# A minibinder against a methyltransferase DNA-binding domain

The binder covered a surface formed by two target helices and their neighboring loops, with an exposed tryptophan, a nonpolar center and several arginines around the rim. The target was a Micromonosporaceae protein containing a methylated-DNA-[protein]-cysteine S-methyltransferase DNA-binding domain.

Target sequence: MTTTRRAVVTASRTRLFCVVTAATPASPPILWPAVTPDEYVEAVLELVERIPPGQAMSYGAVADALAERSGRASARLVGAIMSRHGSGVPWHRVVNASGGMPPALAAEARARWLAEGTPLRQDRVDMRAAGWWPGEGM

The 67-residue binder had an N-terminal loop followed by two helices.

Starting sequence: PLFGRKTREERRRERLELFEDFVRMWRGQLRWRRAQGETDPEAIRADFEAALAWFIEFLRRLEADDQ

Predicted structure:
């Protein structure tokens, strides 16, 4: 695998994805992450581990928070990462934009939300009250 | 059911949706590059190949066991 390239920084890999930001004055609408796929998966999981108890992020917010460092990925990729590899992190703190969780996970998620004092609206996280954004340095 | 558990059909549907997402992202990038005046077909091809390779490796990582 030699296909990954940073947008503004050349890594030791032979194929860095530096296609757009090094030479252009405006941010591209979409860019593949500058890190390897494995590094991107780990970055998502590490960010999720930092979400405080009682707070939450949407899948899209996670993608947006990582965009500056890693390049922009989609909420759909984040969702797939959480679905496949998220069992070891506070997965209940990552929800869809309306604060929802898949039905198969809803009961366990609710138990964890209640234990952490997460603001709820009906069977969903109240994202206006519970939404969290990482500080600088993400 | 535990987080991350999926049937074979659900995984297939997820891969198709991710591929559709990849295509939309590439088309958007191509439109943006054209708007910036990029006309070098070799540079465009090389970048597509890199993006596709990244996506294929991402699918492999996504399907890898957590062992």
């Amino acid at each position: 695998m030699t296909t990954t390239r940073r947008a503004v920084v050349t890594a030791s890999r032979t194929r860095l994805f530096c296609v757009v930001t090094a030479a252009t004055p405006a941010s591209p609408p979409i860019l593949w992450p500058a890190v390897t796929p494995d590094e991107y998966v780990e970055a998502v999981l590490e960010l999720v581990e930092r979400i405080p108890p009682g707070q939450a992020m949407s899948y899209g917010a996670v993608a947006d928070a990582l965009a500056e460092r890693s390049g922009r990925a989609s909420a759909r990729l984040v969702g797939a990462i959480m679905s496949r590899h998220g069992s070891g992190v506070p997965w209940h703190r990552v929800v869809n934009a309306s604060g929802g969780m898949p039905p198969a996970l809803a009961a366990e998620a609710r138990a964890r939300w209640l234990a952490e004092g997460t603001p709820l609206r009906q069977d969903r996280v109240d994202m206006r009250a519970a939404g969290w954004w990482p500080g600088e340095g993400m | 059911p535990l987080f991350g558990r999926k049937t074979r059909e659900e995984r297939r549907r997820e891969r198709l949706e991710l591929f559709e997402d990849f295509v939309r992202m590439w088309r958007g990038q191509l439109r943006w590059r054209r708007a910036q005046g990029e006309t070098d077909p070799e540079a465009i091809r090389a970048d597509f190949e890199a993006a596709l390779a990244w996506f294929i490796e991402f699918l492999r990582r996504l399907e890898a066991d957590d062992q």

All structures and binding outcomes here were computed, and none was measured. Each candidate was made from the current lead, the best design up to that point, and compared with it. Residues belong to the binder unless marked as the target's.

## The helices facing target W32 and L77

The first candidate carried E14D+L18T+F22V+E63S, and its predicted affinity fell far below that of the starting design. L18 had rested against target R76, L77 and A80, and F22 against target W32. Shrinking both may have removed needed nonpolar surface, but the candidate could not be placed reliably and no mutation could be singled out.

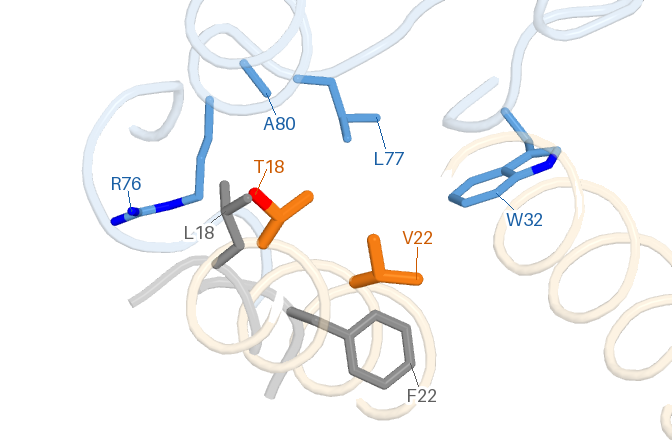
L18T+F22V beside target W32, R76, L77 and A80, with old side chains gray, new ones orange and target residues blue. These views use one predicted model apiece and draw its polar contacts as dashes; the text counts only contacts that most of the models share.

For the M25W variant, predicted binding strength grew, and it became the current lead. Methionine had touched target I30 and W32, whereas tryptophan kept only the latter. The binder shifted, and L2 gained a backbone hydrogen bond to target S83 and contact with target G86 and S87. That new anchoring may have outweighed the packing lost by L18 and F22.

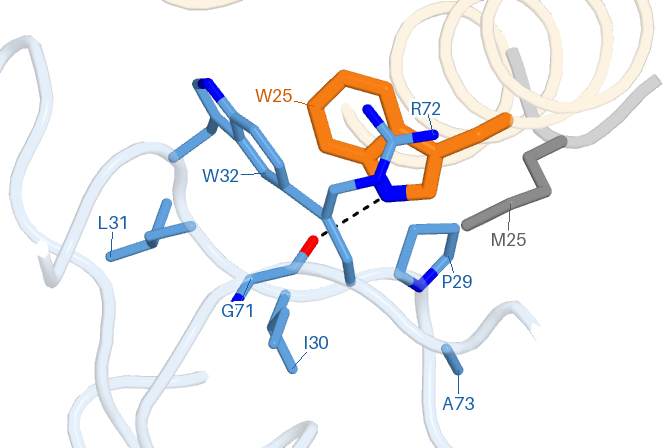
M25W near target I30, W32 and R72.

L18Q+E57Y was likely very detrimental to binding, relative to the current lead. L18 had covered target R76 and L77, and E57 had leaned on target P37. No dependable complex emerged, so either the polar glutamine or the bulky tyrosine could have been responsible.

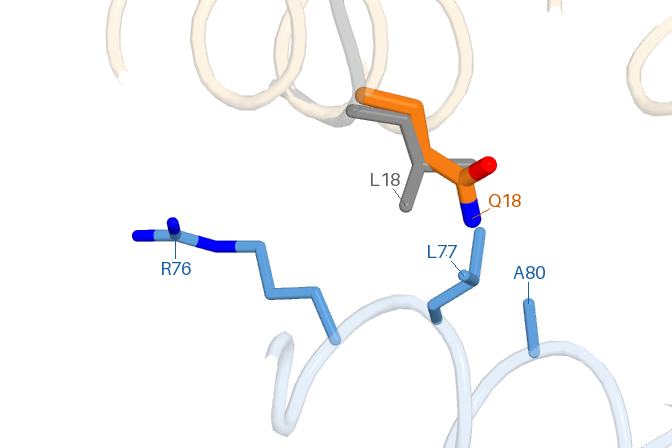
L18Q laid onto the earlier pose, near target R76, L77 and A80.

E38R, applied to the current lead, yielded about the same predicted binding and was not kept. Neither side chain made lasting contact with the target from this loop between the helices, which probably explains why reversing the charge mattered little.

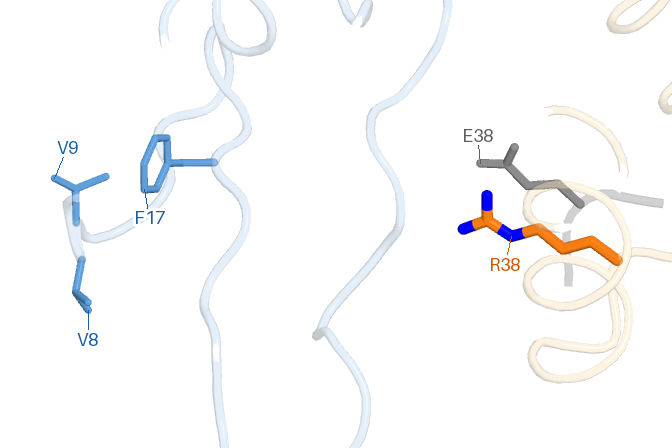
E38R with target V8, V9 and F17.

F55Y versus the current lead came out weaker in prediction. Phenylalanine had no stable target contact, and tyrosine only grazed target R72 and L77. Packing was lost at target R76 and between W54 and target W32, suggesting that the added hydroxyl disturbed nearby contacts.

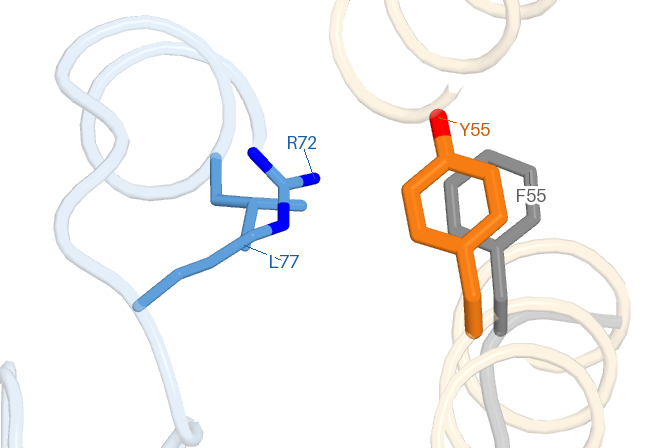
F55Y beside target R72 and L77.

## The N-terminal loop and the arginine rim

With L2D+D21Q+A51R+D65Y, modelled affinity was sharply lowered and the pose moved. L2 had nestled among target M82, S83, G86, S87, W91 and L105, but aspartate only brushed the last of these. Q21 lost the salt bridge to target R76 and Y65 the hydrogen bond to target H85, while R51 still met target W32. Putting a charge in the leucine's site was one plausible cause among several.

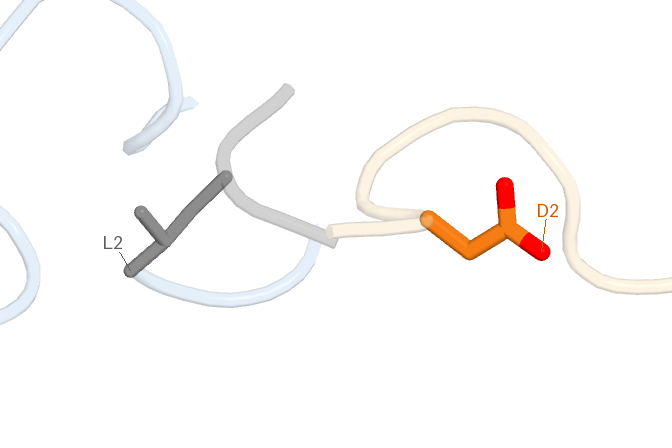
L2D, with the old binder laid onto the new pose.

For E17L+Q29R, computed binding strengthened, and both mutations joined M25W in the current lead. L17 gave up a salt bridge to target R76 but still lay against it, as leucine can along an arginine's aliphatic stem. Position 29 moved from target P29 to target I30. These contacts did not clearly explain the gain, and neither mutation was tested alone.

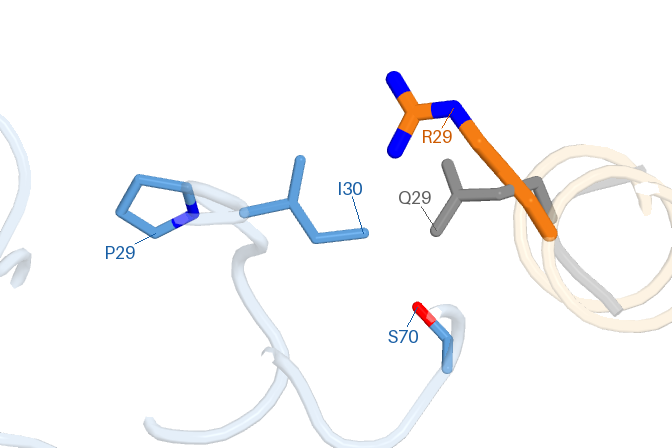
Q29R near target P29, I30 and S70.

L62E was predicted to be highly detrimental to binding. Leucine had packed against target A80 and R84. Glutamate formed a salt bridge with that arginine but left the alanine, and R61 lost its hold on target V41 and H85. The new charge pair apparently could not make up for the lost packing.

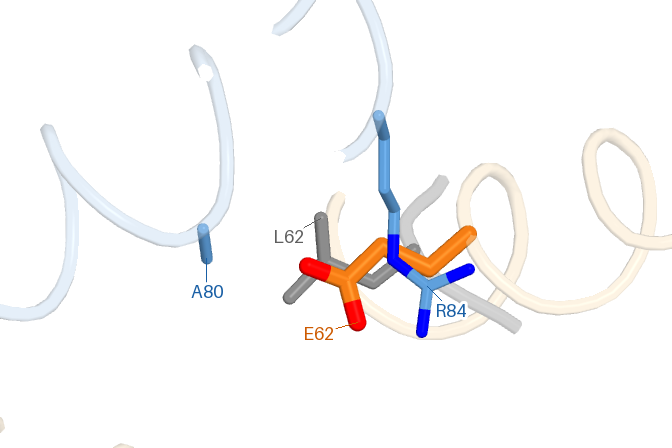
L62E beside target A80 and R84.

## The nonpolar center and its edges

L2P+K6G+L18V+W54L yielded a far looser binder in prediction, with no trustworthy placement. K6 had been marginal, but L2 had anchored the loop and L18 had covered target R76 and L77. W54 had spanned target W32, P33, T36, P37 and Y40 and hydrogen-bonded to the backbone of target V35. Leucine has neither that reach nor a side-chain donor, so several anchors probably weakened together.

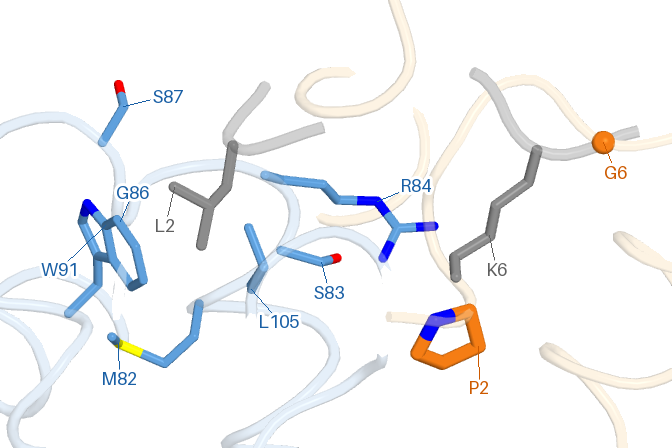
L2P+K6G laid onto the earlier pose, near target S83, R84, W91 and L105.

Against the current lead, W25E was computed to be weaker. Tryptophan had lain against target W32 and R72, while glutamate offered only a salt bridge to the arginine. As at position 62, nonpolar contact seemed more valuable than a complementary charge.

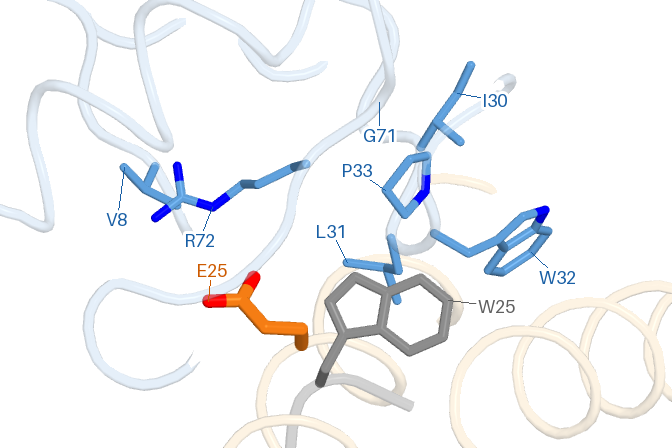
W25E near target W32, P33 and R72.

Next came E14M+W54S+E57S+F58L, whose expected affinity was greatly lowered. It removed the salt bridge that E14 by then made with target R84. It also shortened three side chains around target P37, including F58, which had reached target L77 and I81 as well. No convincing pose remained, plausibly because the center had lost so much bulk.

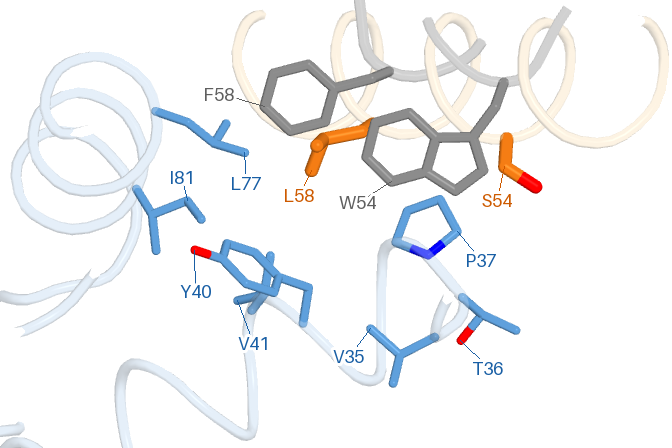
W54S+F58L near target P37, Y40, L77 and I81.

For K6L+W25K+F58M+L62V, predicted binding strength shrank. L6 made no lasting contact, K25 left target W32 and R72 for target S74, and V62 exchanged target R84 for target I81. M58 kept the phenylalanine's partners and added target Y40 and V41. However, the binder shifted and the E14 and D21 salt bridges broke, which may have offset the wider packing.

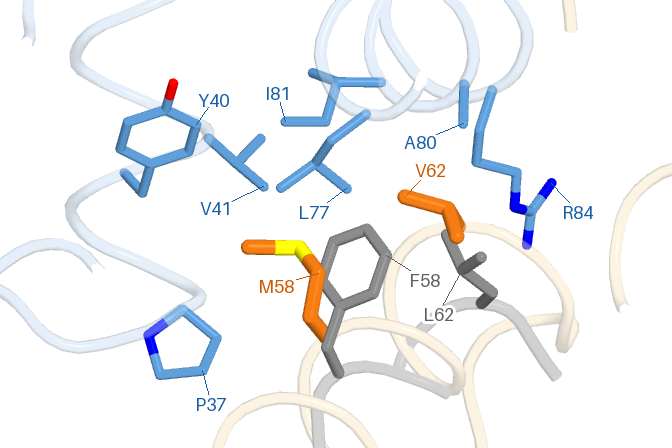
F58M+L62V near target P37, Y40, A80, I81 and R84.

L2T+W25M+F58E+D65S was likely very harmful to binding, and the binder adopted a different pose. T2 and S65 let go of the target, and M25 only skimmed target W32 and A73. E58 paired with target R76 instead of covering the nonpolar center, consistent with a charge being poorly suited to that patch.

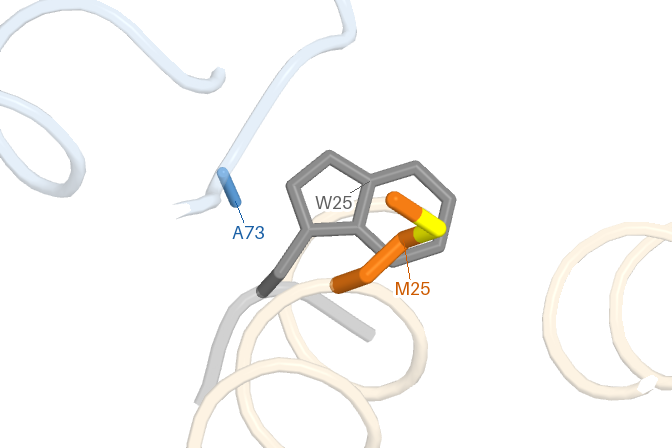
W25M near target A73, with the old binder laid onto the new pose.

P1N+W25M+A50K+D65A yielded a tighter predicted binder and became the current lead. The restored methionine touched target W32 and R72, as tryptophan had, and also target L77. N1 remained peripheral, K50 newly grazed target P33 and A34, and A65 stayed against target R84 without the hydrogen bond to target H85. R29 and A51 both gained contact with target W32. Fuller packing there may have helped, though no single mutation could take the credit.

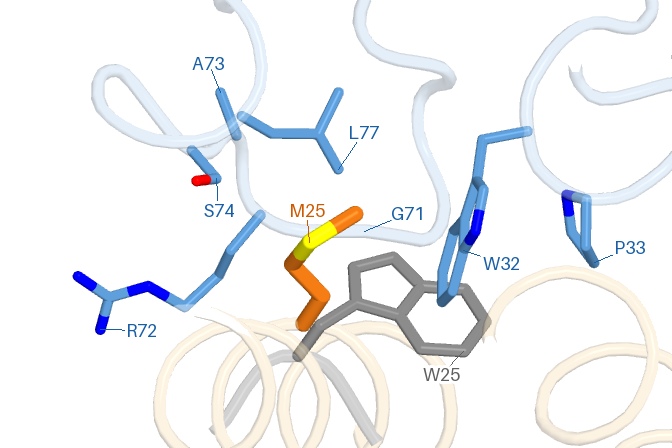
W25M among target W32, P33, R72 and L77.

## Around target S83, R84 and L105

F3L+F22I versus the current lead was modelled as weaker. L3 still touched target S83, P102 and L105, and I22 still touched target W32. The unchanged partners did not explain the drop, although R29 and A51 both parted from target P33.

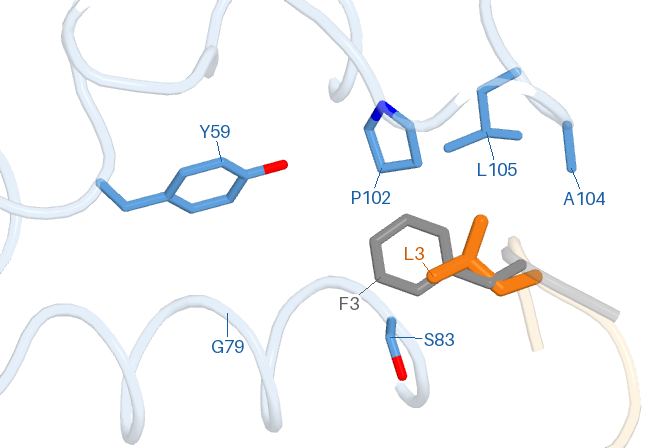
F3L near target S83, P102 and L105.

With N1L+F3Y+M25W+R61H, predicted affinity was lowered. L1 had no stable contact, Y3 added a hydrogen bond to target Y59, and H61 replaced the salt bridge to target D38 with hydrogen bonds to target D38 and H85. W25 kept only target W32, which F22 and R29 no longer reached. M25W had helped earlier, so either its value depended on its neighbors or the other mutations outweighed it.

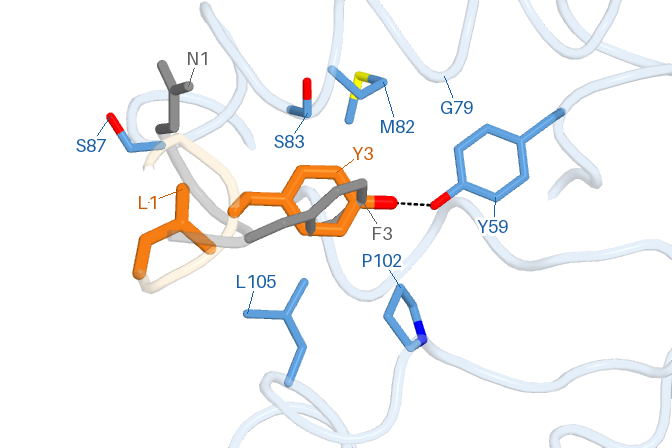
N1L+F3Y near target Y59, M82, S83 and L105.

For the E14Y variant, computed binding strength fell steeply. Tyrosine lay against target R76 and A80 and hydrogen-bonded to the former's backbone, but the salt bridge to target R84 was gone. This lone mutation suggested that the charge pair mattered more than the new contacts.

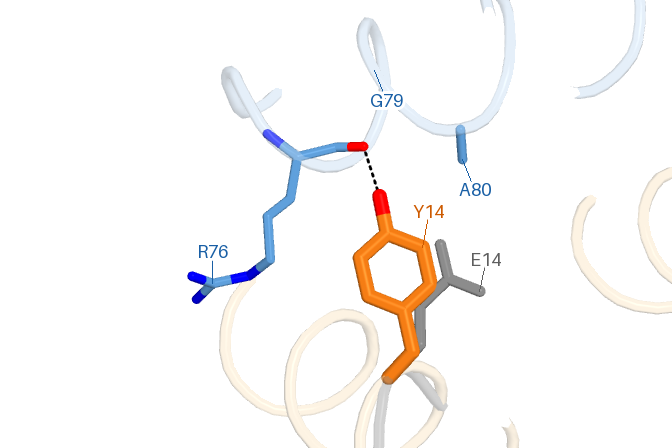
E14Y near target R76, G79 and A80, with the old binder laid onto the new pose.

L2F+E14R+A51S+E57M was expected to be strongly detrimental to binding. F2 lost the leucine's contacts with target G86, S87 and W91, which F3 took over. R14 forfeited the salt bridge to target R84, S51 kept target W32 but not target P33, and M57 stayed on target P37. Both the charge reversal and the rearranged loop could have contributed.

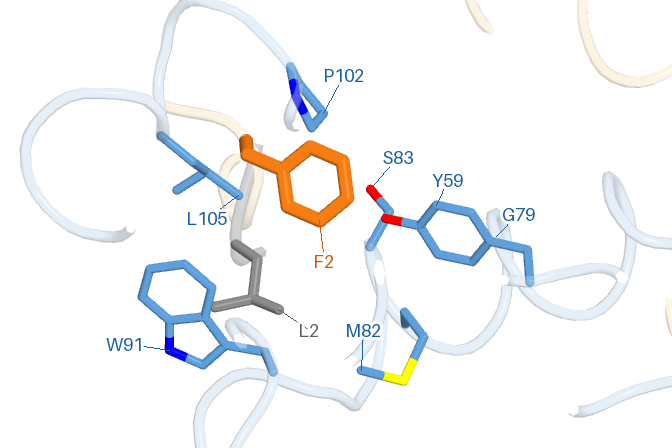
L2F near target S83, W91, P102 and L105.

## The whole interface

The best design was the one produced by P1N+W25M+A50K+D65A. It differed from the start by P1N+E17L+Q29R+A50K+D65A, with position 25 back at methionine. It was predicted to bind far better than the starting design, through a confidently modelled interface.

Final sequence: NLFGRKTREERRRERLLLFEDFVRMWRGRLRWRRAQGETDPEAIRADFEKALAWFIEFLRRLEAADQ

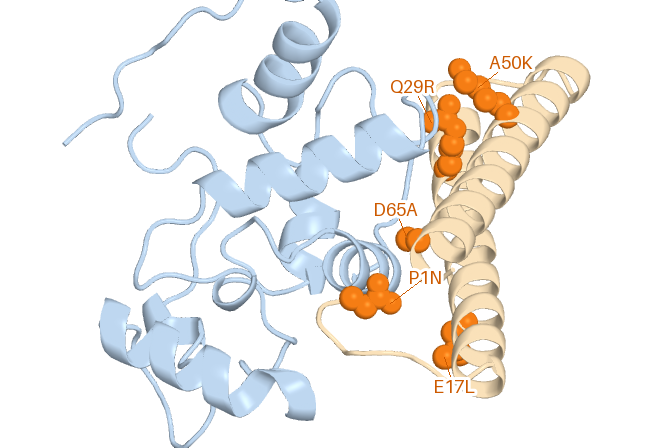
The final complex, with the target pale blue, the binder pale orange and side chains that differ from the start as orange spheres.

The predictions favored a nonpolar center: large aromatics at W54 and F58 over target P37 and L77, with leucines at 18 and 62 alongside. They also favored methionine or tryptophan at 25 against target W32, supported by F22, R29 and A51, and a loop with L2 and F3 near target S83 and L105. Of these, only positions 25 and 62 were tested by single mutations.

At the rim, the favored design paired E14 with target R84, D21 with target R76 and R61 with target D38, the evidence being clearest for E14. Leucine was acceptable at 17, and the charge at 38 made little difference. The predictions argued against shrinking the central side chains, replacing L2 or E14, adding a hydroxyl at 55, and trading nonpolar packing at 25 or 62 for a new salt bridge.